Recognition of a Helix and Loop Surface on Campylobacterota Xanthine Phosphoribosyltransferase

The surface considered here lies on xanthine phosphoribosyltransferase from Campylobacterota, an enzyme that salvages purines by converting xanthine to its nucleotide. The binder, a small protein of 67 residues, covers two neighboring parts of it: one face of a helix near the start of the chain, where methionines sit among charged and polar residues, and a loop region much later in the sequence, where aromatic and aliphatic side chains alternate with acidic and basic ones. All the structures and binding outcomes described below were computed, and none was measured.

Target sequence: MRYYSCDELIKDAKMLCQMIDEPFDAILAVARGGLTLAHLLAECLEIRDVFTVTSQGYEGYKKLSCIQLGTLPDLGKRKNILIVDDIIDSGDTIAHLLKTIKECYPKKNFKVASLFFKKDASVQPDFSIHEAKEWIDFFWTRDMHDFNDR

Starting binder sequence: NELLTPEALRKALRIFSMLVKHFGGDEEQTDVVIRNYLSRRGYGAYFPKVKRELPAYIAELRAAGLN

Here is the predicted structure of the unmutated complex.
Amino acid sequence: MRYYSCDELIKDAKMLCQMIDEPFDAILAVARGGLTLAHLLAECLEIRDVFTVTSQGYEGYKKLSCIQLGTLPDLGKRKNILIVDDIIDSGDTIAHLLKTIKECYPKKNFKVASLFFKKDASVQPDFSIHEAKEWIDFFWTRDMHDFNDR
Amino acid sequence: NELLTPEALRKALRIFSMLVKHFGGDEEQTDVVIRNYLSRRGYGAYFPKVKRELPAYIAELRAAGLN
Repeated sequence: MRYYSCDELIKDAKMLCQMIDEPFDAILAVARGGLTLAHLLAECLEIRDVFTVTSQGYEGYKKLSCIQLGTLPDLGKRKNILIVDDIIDSGDTIAHLLKTIKECYPKKNFKVASLFFKKDASVQPDFSIHEAKEWIDFFWTRDMHDFNDR
Repeated sequence: NELLTPEALRKALRIFSMLVKHFGGDEEQTDVVIRNYLSRRGYGAYFPKVKRELPAYIAELRAAGLN
């Protein structure tokens, strides 16, 4: 298991901002894991429009309309959307989200950023920093659970 | 597959020079990220070319004082 520190996140987020070489109108954070990176990228890319989606939200969308159920945010007139998550593991969750959101917004463009990816994931991020070779213990998960080990 | 224009190549080389610095020269980590970046954009076949040209590009930056 690899501990991933806050200092490491700041360094990697700065590098991600340099790698993101095209404009985006909005960020769509995959909650909860993507929220911290999404906030940092919003700051350095100067993107004000930050939206969220949960795994529950887009799973519900698979069976029903995305907008009518409120499972996906209303992206309005924004055309270029950066989807942000902490890790692309199997790729299945992000693949399902991409399929669903492109069906709802066929004229919008979507790209994916993450801190980590797996080499064999079914969908690879467009921007990322580290290959995950082992389980990642993110500081926001570990540090929020350590004080609660009763 | 899309053709890699000279402009797109220079842009990619600039980003990759930053990745080399970010990983402190760790070639394995850097190569994995570069390969993924290229493959995601349909440029996977260009990895050997990029790997050959990156050292010369970095030397060019250092000679120009751009680091």

On the target, the helix contributes Lys11, Asp12, Met15, Gln18 and Met19, with Asp21 just beyond it. The loops contribute Phe117 and the stretch from Gln124 to Lys133. The binder met this surface with two helices. Its first helix lay mainly against the target's helix, with Ile15, Met18, Leu19 and His22 facing the methionines, while Phe23 reached target Ile129 and His130. Its second helix, from Glu28 to Arg41, lay mainly along the loops. This starting binder was the first working design.

Trial 1 combined three substitutions, Lys11Phe/Ile15Leu/Tyr37Gly. The variant was predicted to bind far worse than the working design, which was kept. Binder Lys11 had formed a salt bridge with target Asp21, Ile15 had rested against target Met19, and Tyr37 on the second helix had hydrogen-bonded to Asp21. The model could not place the variant reliably, so its contacts cannot be read. Two polar links to Asp21 were put at risk together, which may have mattered, but the loss cannot be assigned to any one change.

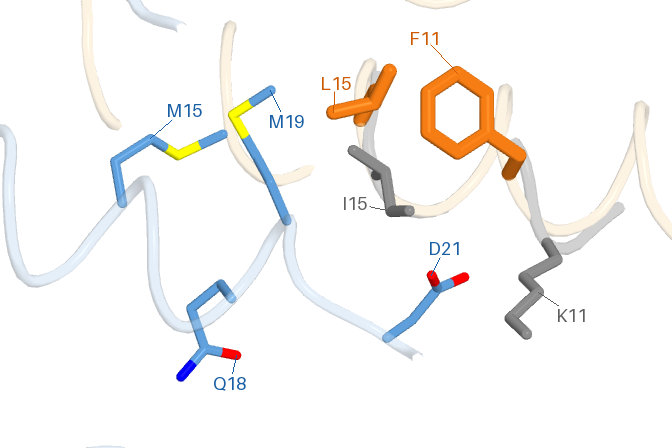
Binder substitutions Lys11Phe and Ile15Leu near target Met15, Gln18, Met19 and Asp21, with the old side chains in gray, the new ones in orange and the target's residues in blue. Each close-up shows one of several predicted models, with close polar atoms joined by dashes; the text counts only contacts that most of the models share.

Trial 2 made the substitution Arg41Met, near the end of the second helix. In the prediction it came out level with the working design, which stayed in place. The arginine side chain had hydrogen-bonded to the backbone of target Asp126; methionine lost that bond and made only slight contact with Phe127. Elsewhere, binder Tyr37 gained contact with target Met19, while Val32 lost contact with Glu131. The arginine's hydrogen bond seems to have counted for little overall.

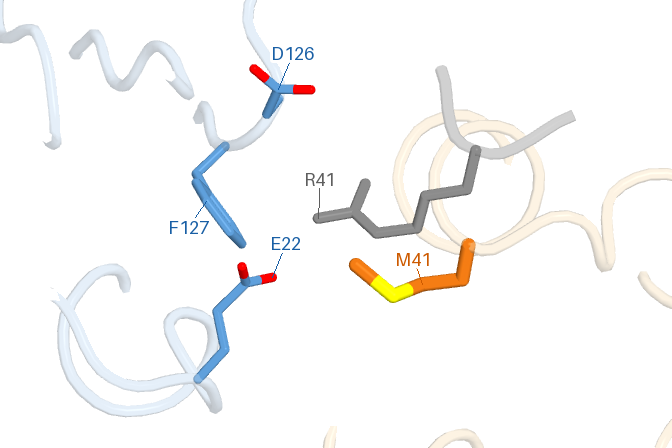
Binder substitution Arg41Met near target Glu22, Asp126 and Phe127.

Trial 3 made the substitution Ile15Thr on the first helix. The variant was about as good a predicted binder as the working design, which was not replaced. Isoleucine had rested against target Met19, and the smaller, more polar threonine did the same. This position apparently tolerates some loss of nonpolar bulk.

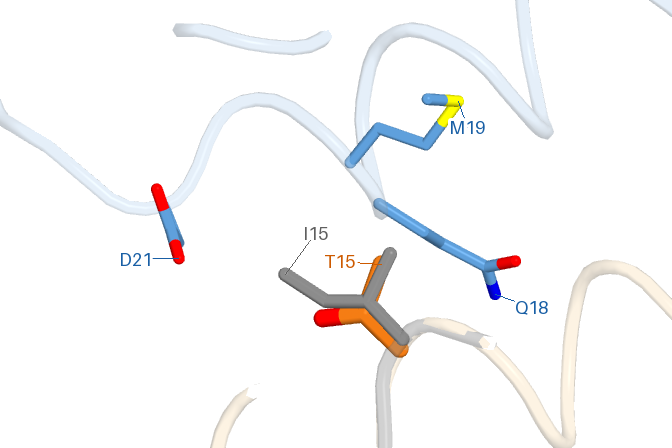
Binder substitution Ile15Thr near target Gln18, Met19 and Asp21.

Trial 4 made the substitution Tyr37Lys, in the middle of the second helix. It was predicted to bind far worse, and the working design stood. Tyrosine had hydrogen-bonded to target Asp21, whereas the lysine variant had no dependable modelled position. Lysine's positive charge might have been expected to suit an aspartate, so charge does not explain the result; the loss of the aromatic ring is one possible reason.

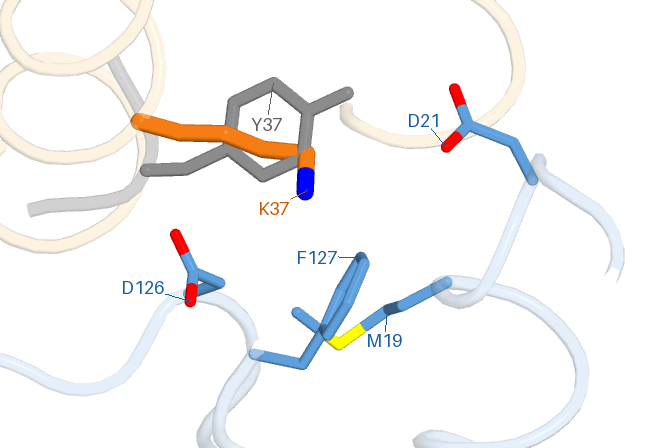
Binder substitution Tyr37Lys near target Met19, Asp21, Asp126 and Phe127.

Trial 5 made the substitution Met18Leu, on the face of the first helix that meets the target's helix. The variant was a better predicted binder and became the new working design. Both side chains packed against target Met15 and Gln18, so the direct contacts hardly distinguish them. Nearby, however, the side chain of binder Arg14 gained a hydrogen bond to the backbone of Gln18. Leucine's more compact shape may suit the site, though this is only an inference.

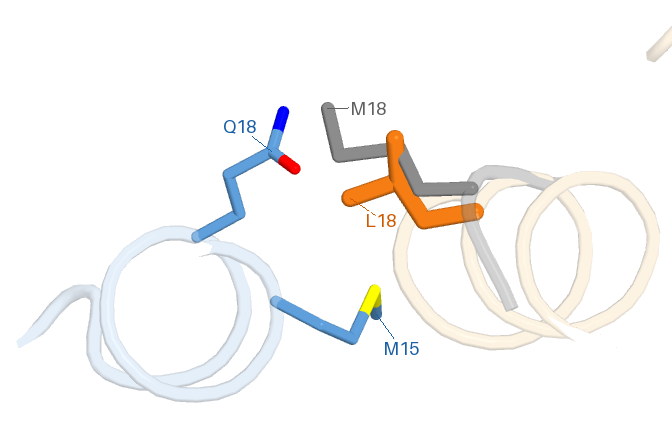
Binder substitution Met18Leu near target Met15 and Gln18.

Trial 6 made the substitution Val32Lys, on the second helix facing the loops. It came out behind the working design in the prediction and was not carried forward. Valine had packed against target Phe117 and Glu131. Lysine kept the contact with Glu131 and added a salt bridge to it, but lost Phe117 and brought its positive charge close to target Lys133. Binder Arg14 also lost its salt bridge with target Asp21, and Asn36 its contact with Phe117. Repulsion from Lys133 probably offset some of the benefit of the new salt bridge.

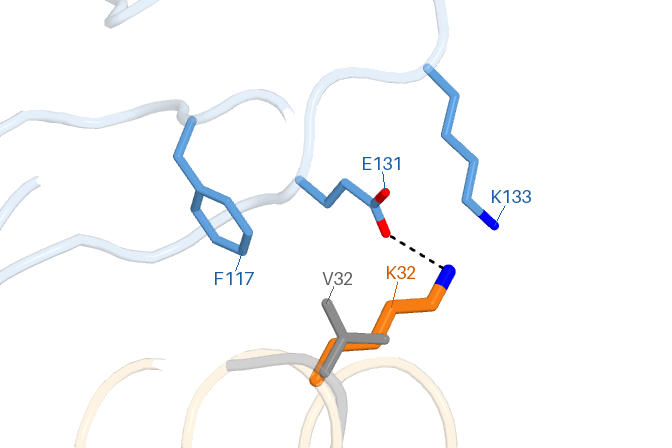
Binder substitution Val32Lys near target Phe117, Glu131 and Lys133.

Trial 7 made the substitution His22Asp, toward the end of the first helix. The variant was predicted to bind far worse, and the working design remained. Histidine had packed against target Lys11, Asp12 and Met15 and hydrogen-bonded to Asp12, while its backbone made a further hydrogen bond to Lys11. With aspartate, no trustworthy placement emerged. A negative charge so near target Asp12 would be expected to be unfavorable.

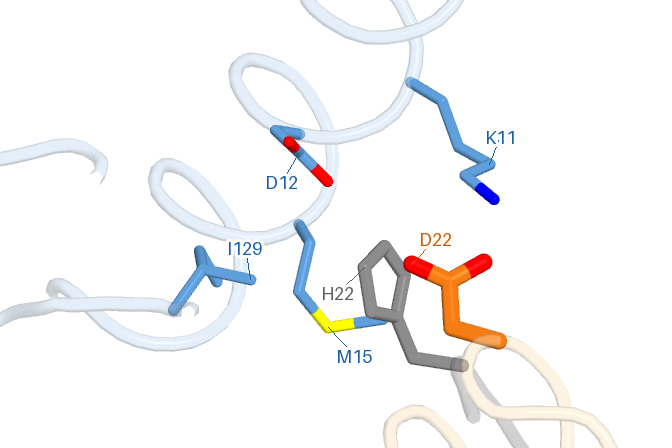
Binder substitution His22Asp near target Lys11, Asp12, Met15 and Ile129.

Trial 8 returned to position 32 with Val32Arg. This, too, was a poorer predicted binder than the working design, which was retained. Arginine kept valine's contacts with target Phe117 and Glu131 and gained a salt bridge to Glu131, but it also lay close to the like-charged Lys133. Binder Tyr37 gained a hydrogen bond to Asp21, while Arg14 lost its salt bridge with Asp21 and Arg40 lost its contacts with Gln124. As with lysine, the positive charge near Lys133 is a plausible drawback.

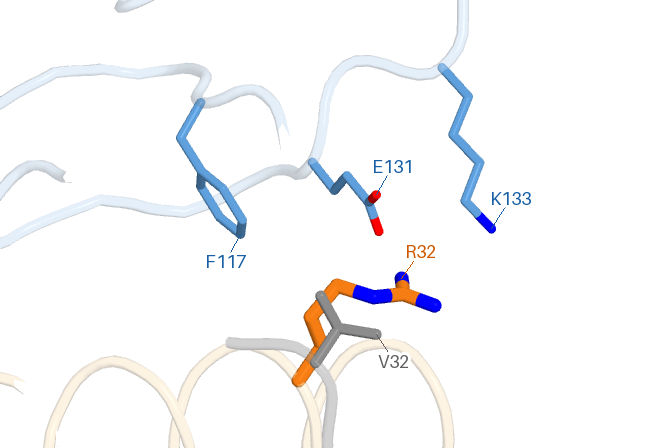
Binder substitution Val32Arg near target Phe117, Glu131 and Lys133.

Trial 9 combined Leu18Ile/His22Asn/Val32Phe, two changes on the first helix and one on the second. Together they were predicted to bind far worse, so the working design was unchanged. Leu18 had packed on target Met15 and Gln18, His22 had held Lys11, Asp12 and Met15, and Val32 had touched Phe117 and Glu131. The variant's position was too uncertain to show which contacts survived, and the contacts do not reveal which change did the harm.

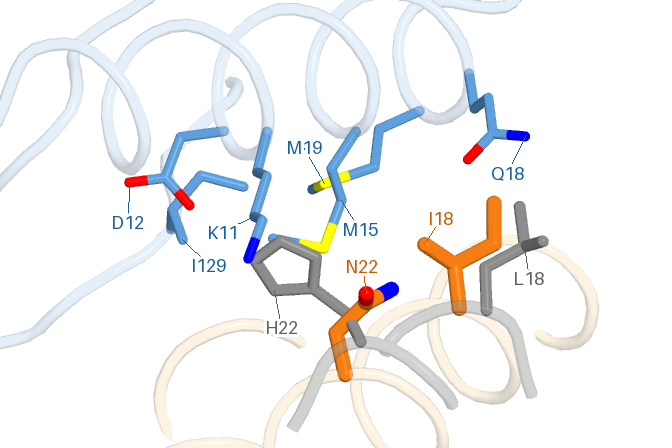
Binder substitutions Leu18Ile and His22Asn near target Lys11, Asp12, Met15, Gln18, Met19 and Ile129.

Trial 10 made the substitution Val33Ala, on the second helix beside target Ser128 and Ile129. It came out behind in the prediction, and the working design was kept. Valine had made only light contact with those two residues, and alanine touched Ile129 alone, just as lightly. Binder Arg40 gained a hydrogen bond to the backbone of target Pro125, but Arg14 lost its salt bridge with Asp21 and Val32 its contacts with Phe117 and Glu131. Alanine's smaller size may have left this region less well filled.

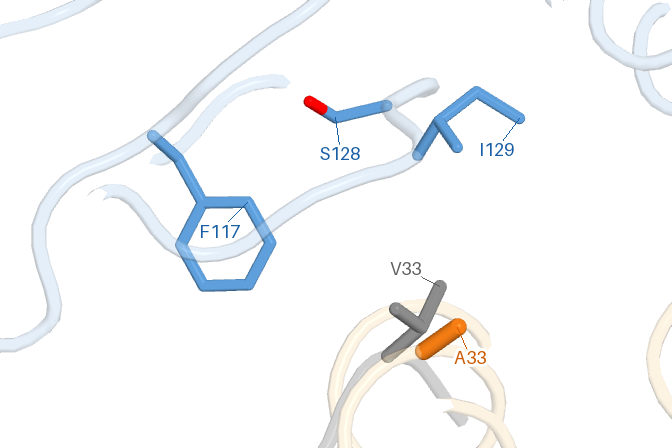
Binder substitution Val33Ala near target Phe117, Ser128 and Ile129.

Trial 11 combined Ile15Met/Leu19Met/Phe23Asn along the first helix. The variant was predicted to bind worse than the working design and was set aside. Met15 on the binder kept the contact with target Met19, and the binder's new Met19 kept target Met15 while adding target Met19. Asn23, in contrast, had no steady contact where phenylalanine had packed against Ile129 and His130. Losing that aromatic surface is a likely contributor, but the three changes were not separated.

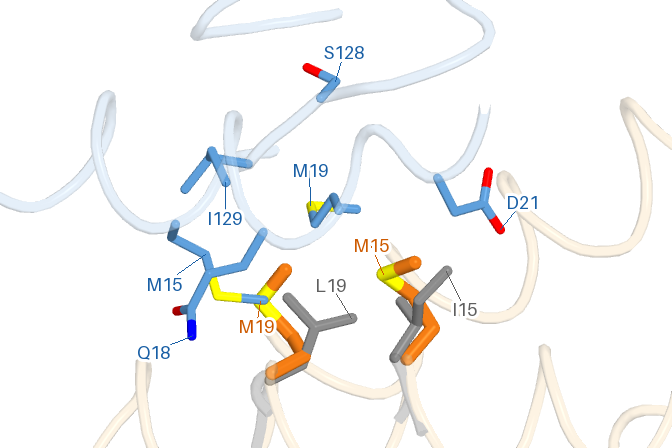
Binder substitutions Ile15Met and Leu19Met near target Met15, Gln18, Met19, Asp21, Ser128 and Ile129.

Trial 12 made the substitution Arg40Pro, on the second helix. It was a far poorer predicted binder, and the working design stayed. Arginine had packed against target Gln124, Pro125 and Asp126, formed a salt bridge with Asp126 and hydrogen-bonded to the backbone of Gln124. The proline variant could not be positioned with confidence. Proline lacks the charge and fits poorly within a helix, which probably explains much of the loss.

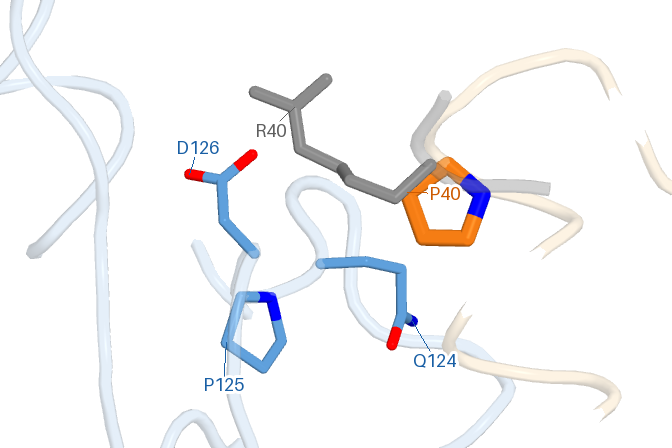
Binder substitution Arg40Pro near target Gln124, Pro125 and Asp126.

Trial 13 made the substitution Val33Thr. The variant came out far ahead in the prediction and became the new working design. Where valine had only grazed target Ser128 and Ile129, threonine packed against Ile129 and its side chain hydrogen-bonded to that residue's backbone. Threonine is close to valine in size but carries a hydroxyl group, so the added polar contact is the likeliest reason for the gain.

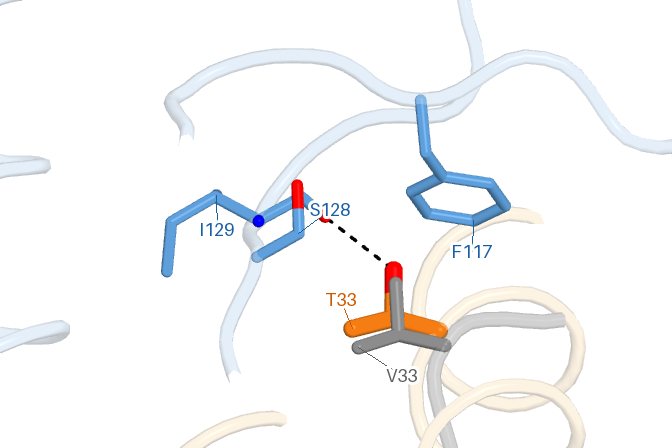
Binder substitution Val33Thr near target Phe117, Ser128 and Ile129.

Trial 14 combined Arg14Asn/Leu18Ala/Leu19Met on the first helix. Compared with the working design, which was retained, it was predicted to bind far worse. Arg14 had joined the backbone of target Gln18 and the side chain of Asp21, Leu18 had packed on Met15 and Gln18, and Leu19 on Met15. No reliable placement was available for the variant. Removing a positive charge and shrinking a nonpolar side chain could both have hurt, but their shares are unknown.

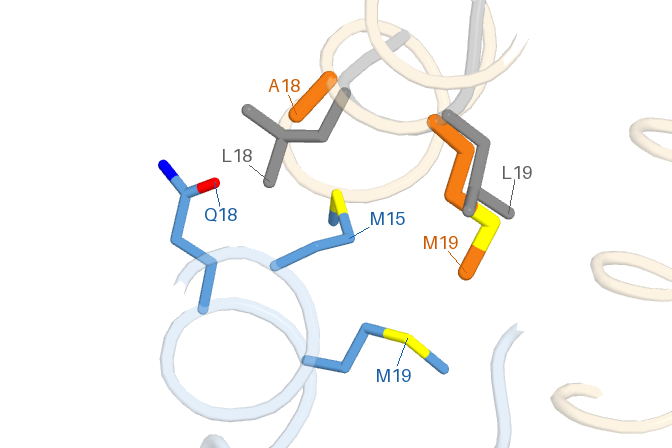
Binder substitutions Leu18Ala and Leu19Met near target Met15, Gln18 and Met19.

Trial 15 made the substitution Asn36His, on the second helix facing the loops. Its predicted binding was about equal to that of the working design, which was not replaced. Asparagine had packed on target Phe117 and hydrogen-bonded to Gln124; histidine did both and also touched Pro125. Against this, the backbone hydrogen bond from binder His22 to target Lys11 was lost, as was Val32's contact with Phe117. These gains and losses may roughly have balanced.

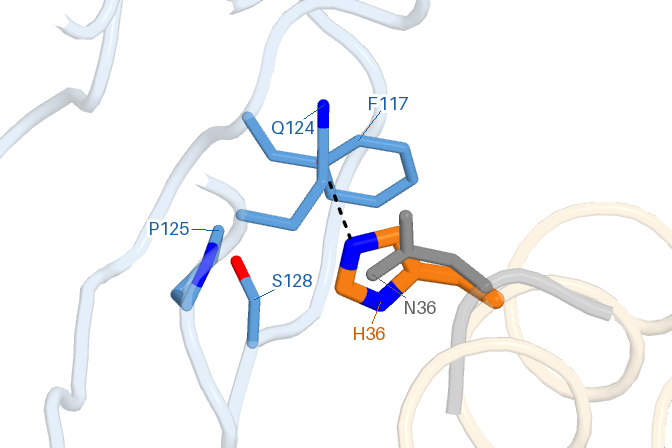
Binder substitution Asn36His near target Phe117, Gln124, Pro125 and Ser128.

Trial 16 made the substitution Leu18Ile. It was a poorer predicted binder, so the working design kept its leucine. Both residues packed against target Met15 and Gln18, and the listed contacts do not explain the difference. Since the two are equally nonpolar and equal in size, the branching of the side chain may matter here.

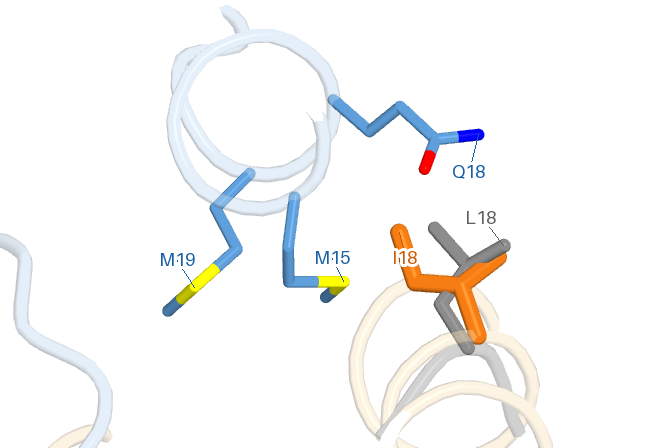
Binder substitution Leu18Ile near target Met15, Gln18 and Met19.

Trial 17 combined Arg14Thr/His22Thr/Arg41Tyr. The variant was predicted to bind far worse, and the working design was unaltered. Arg14 had linked to target Gln18 and Asp21, His22 to Lys11, Asp12 and Met15, and Arg41 to the backbone of Asp126. None of the replacements had a dependable modelled position. Losing the charge that paired with Asp21 may have contributed, but the changes cannot be told apart.

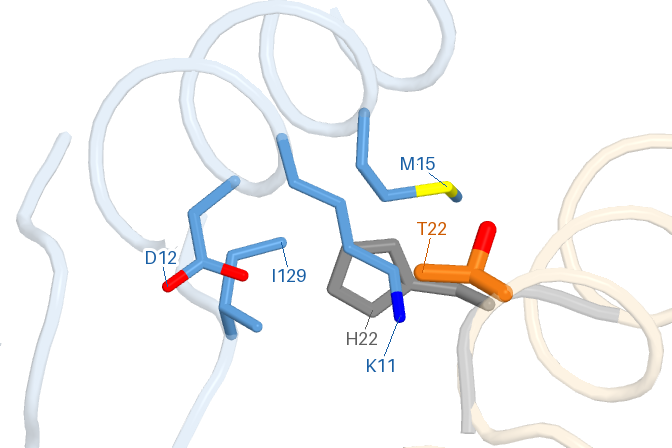
Binder substitution His22Thr, laid onto the earlier design's pose, near target Lys11, Asp12, Met15 and Ile129.

Trial 18 combined Thr33Tyr/Asn36Leu/Tyr37Arg on the second helix. It came out far behind in the prediction, and the working design was kept. Thr33 had packed on target Ile129 and hydrogen-bonded to its backbone, Asn36 had packed on Phe117 and hydrogen-bonded to Gln124, and Tyr37 had lightly touched Met19 and Asp126. The variant's placement was unreliable. Leucine cannot replace asparagine's side-chain hydrogen bond, and tyrosine is much bulkier than threonine, but neither can be singled out.

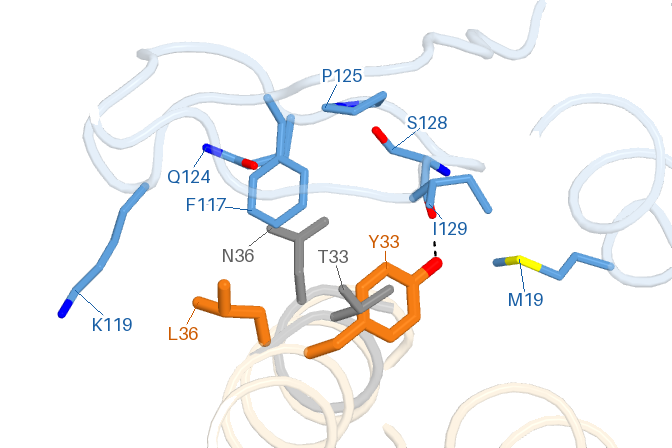
Binder substitutions Thr33Tyr and Asn36Leu near target Met19, Phe117, Lys119, Gln124, Pro125, Ser128 and Ile129.

Trial 19 combined Val32Ile/Asn36His/Arg40Lys, also on the second helix. The variant was a better predicted binder and became the new working design. Ile32 kept valine's contact with target Glu131 but not the one with Phe117. His36 kept its predecessor's contact with Phe117 and hydrogen bond to Gln124, and added packing on Gln124 and Pro125. Lys40 retained arginine's packing and the hydrogen bond to the backbone of Gln124, though not the salt bridge with Asp126. The broader contact of histidine may have helped, but Asn36His alone had made no clear difference, so the gain belongs to the combination.

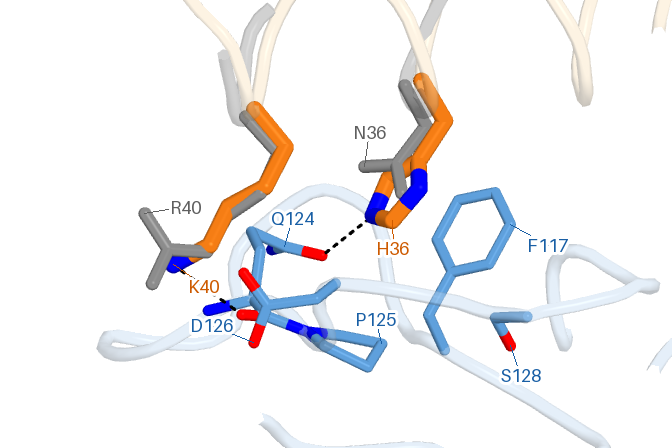
Binder substitutions Asn36His and Arg40Lys near target Phe117, Gln124, Pro125, Asp126 and Ser128.

This last working design was the best overall, and it was predicted to bind far better than the starting binder. It carries Met18Leu, Val32Ile, Val33Thr, Asn36His and Arg40Lys.

Final binder sequence: NELLTPEALRKALRIFSLLVKHFGGDEEQTDITIRHYLSKRGYGAYFPKVKRELPAYIAELRAAGLN

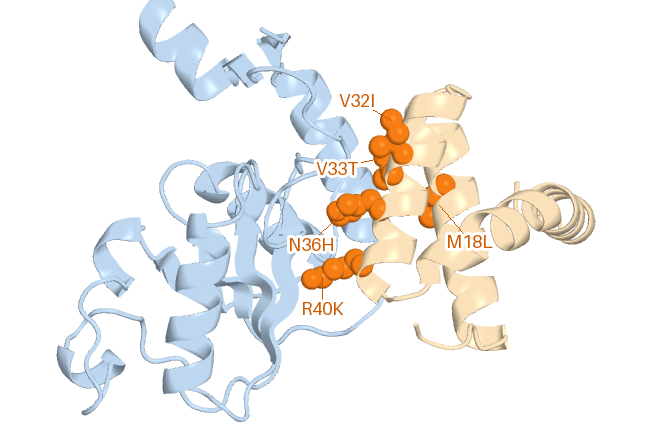
The whole final complex, with the target in pale blue, the binder in pale orange and the side chains that differ from the start shown as orange spheres.

Taken together, the predictions favor a binder that sets a nonpolar face against the target's helix and a more polar one against its loops. On the first helix, position 18 wants leucine, which surpassed both methionine and isoleucine against target Met15 and Gln18. Position 15 is more forgiving, since isoleucine and threonine fared alike beside Met19. Histidine is favored at position 22, and an acid there, close to target Asp12, is best avoided. Arg14, Leu19 and Phe23 make sensible contacts with Asp21, Met15 and the Ile129–His130 pair respectively, but they were replaced only alongside other residues, so their individual worth is unsettled.

On the second helix, the clearest lesson is at position 33, where a small side chain that can both pack on Ile129 and hydrogen-bond to its backbone is favored: threonine did far better than valine, and alanine did worse. Position 32 suits an aliphatic residue, while lysine and arginine, close to Lys133, were unfavorable despite pairing with Glu131. Position 36 accepts asparagine or histidine, both able to reach Phe117 and Gln124. Position 40 appears to need a long, positively charged side chain, with lysine tested only in a favorable combination and proline strongly disfavored. Tyrosine is worth keeping at position 37, where lysine fared far worse for reasons the contacts leave open, whereas position 41 showed little preference between arginine and methionine. Glu28, paired with Lys133, was never varied, so its importance remains an assumption.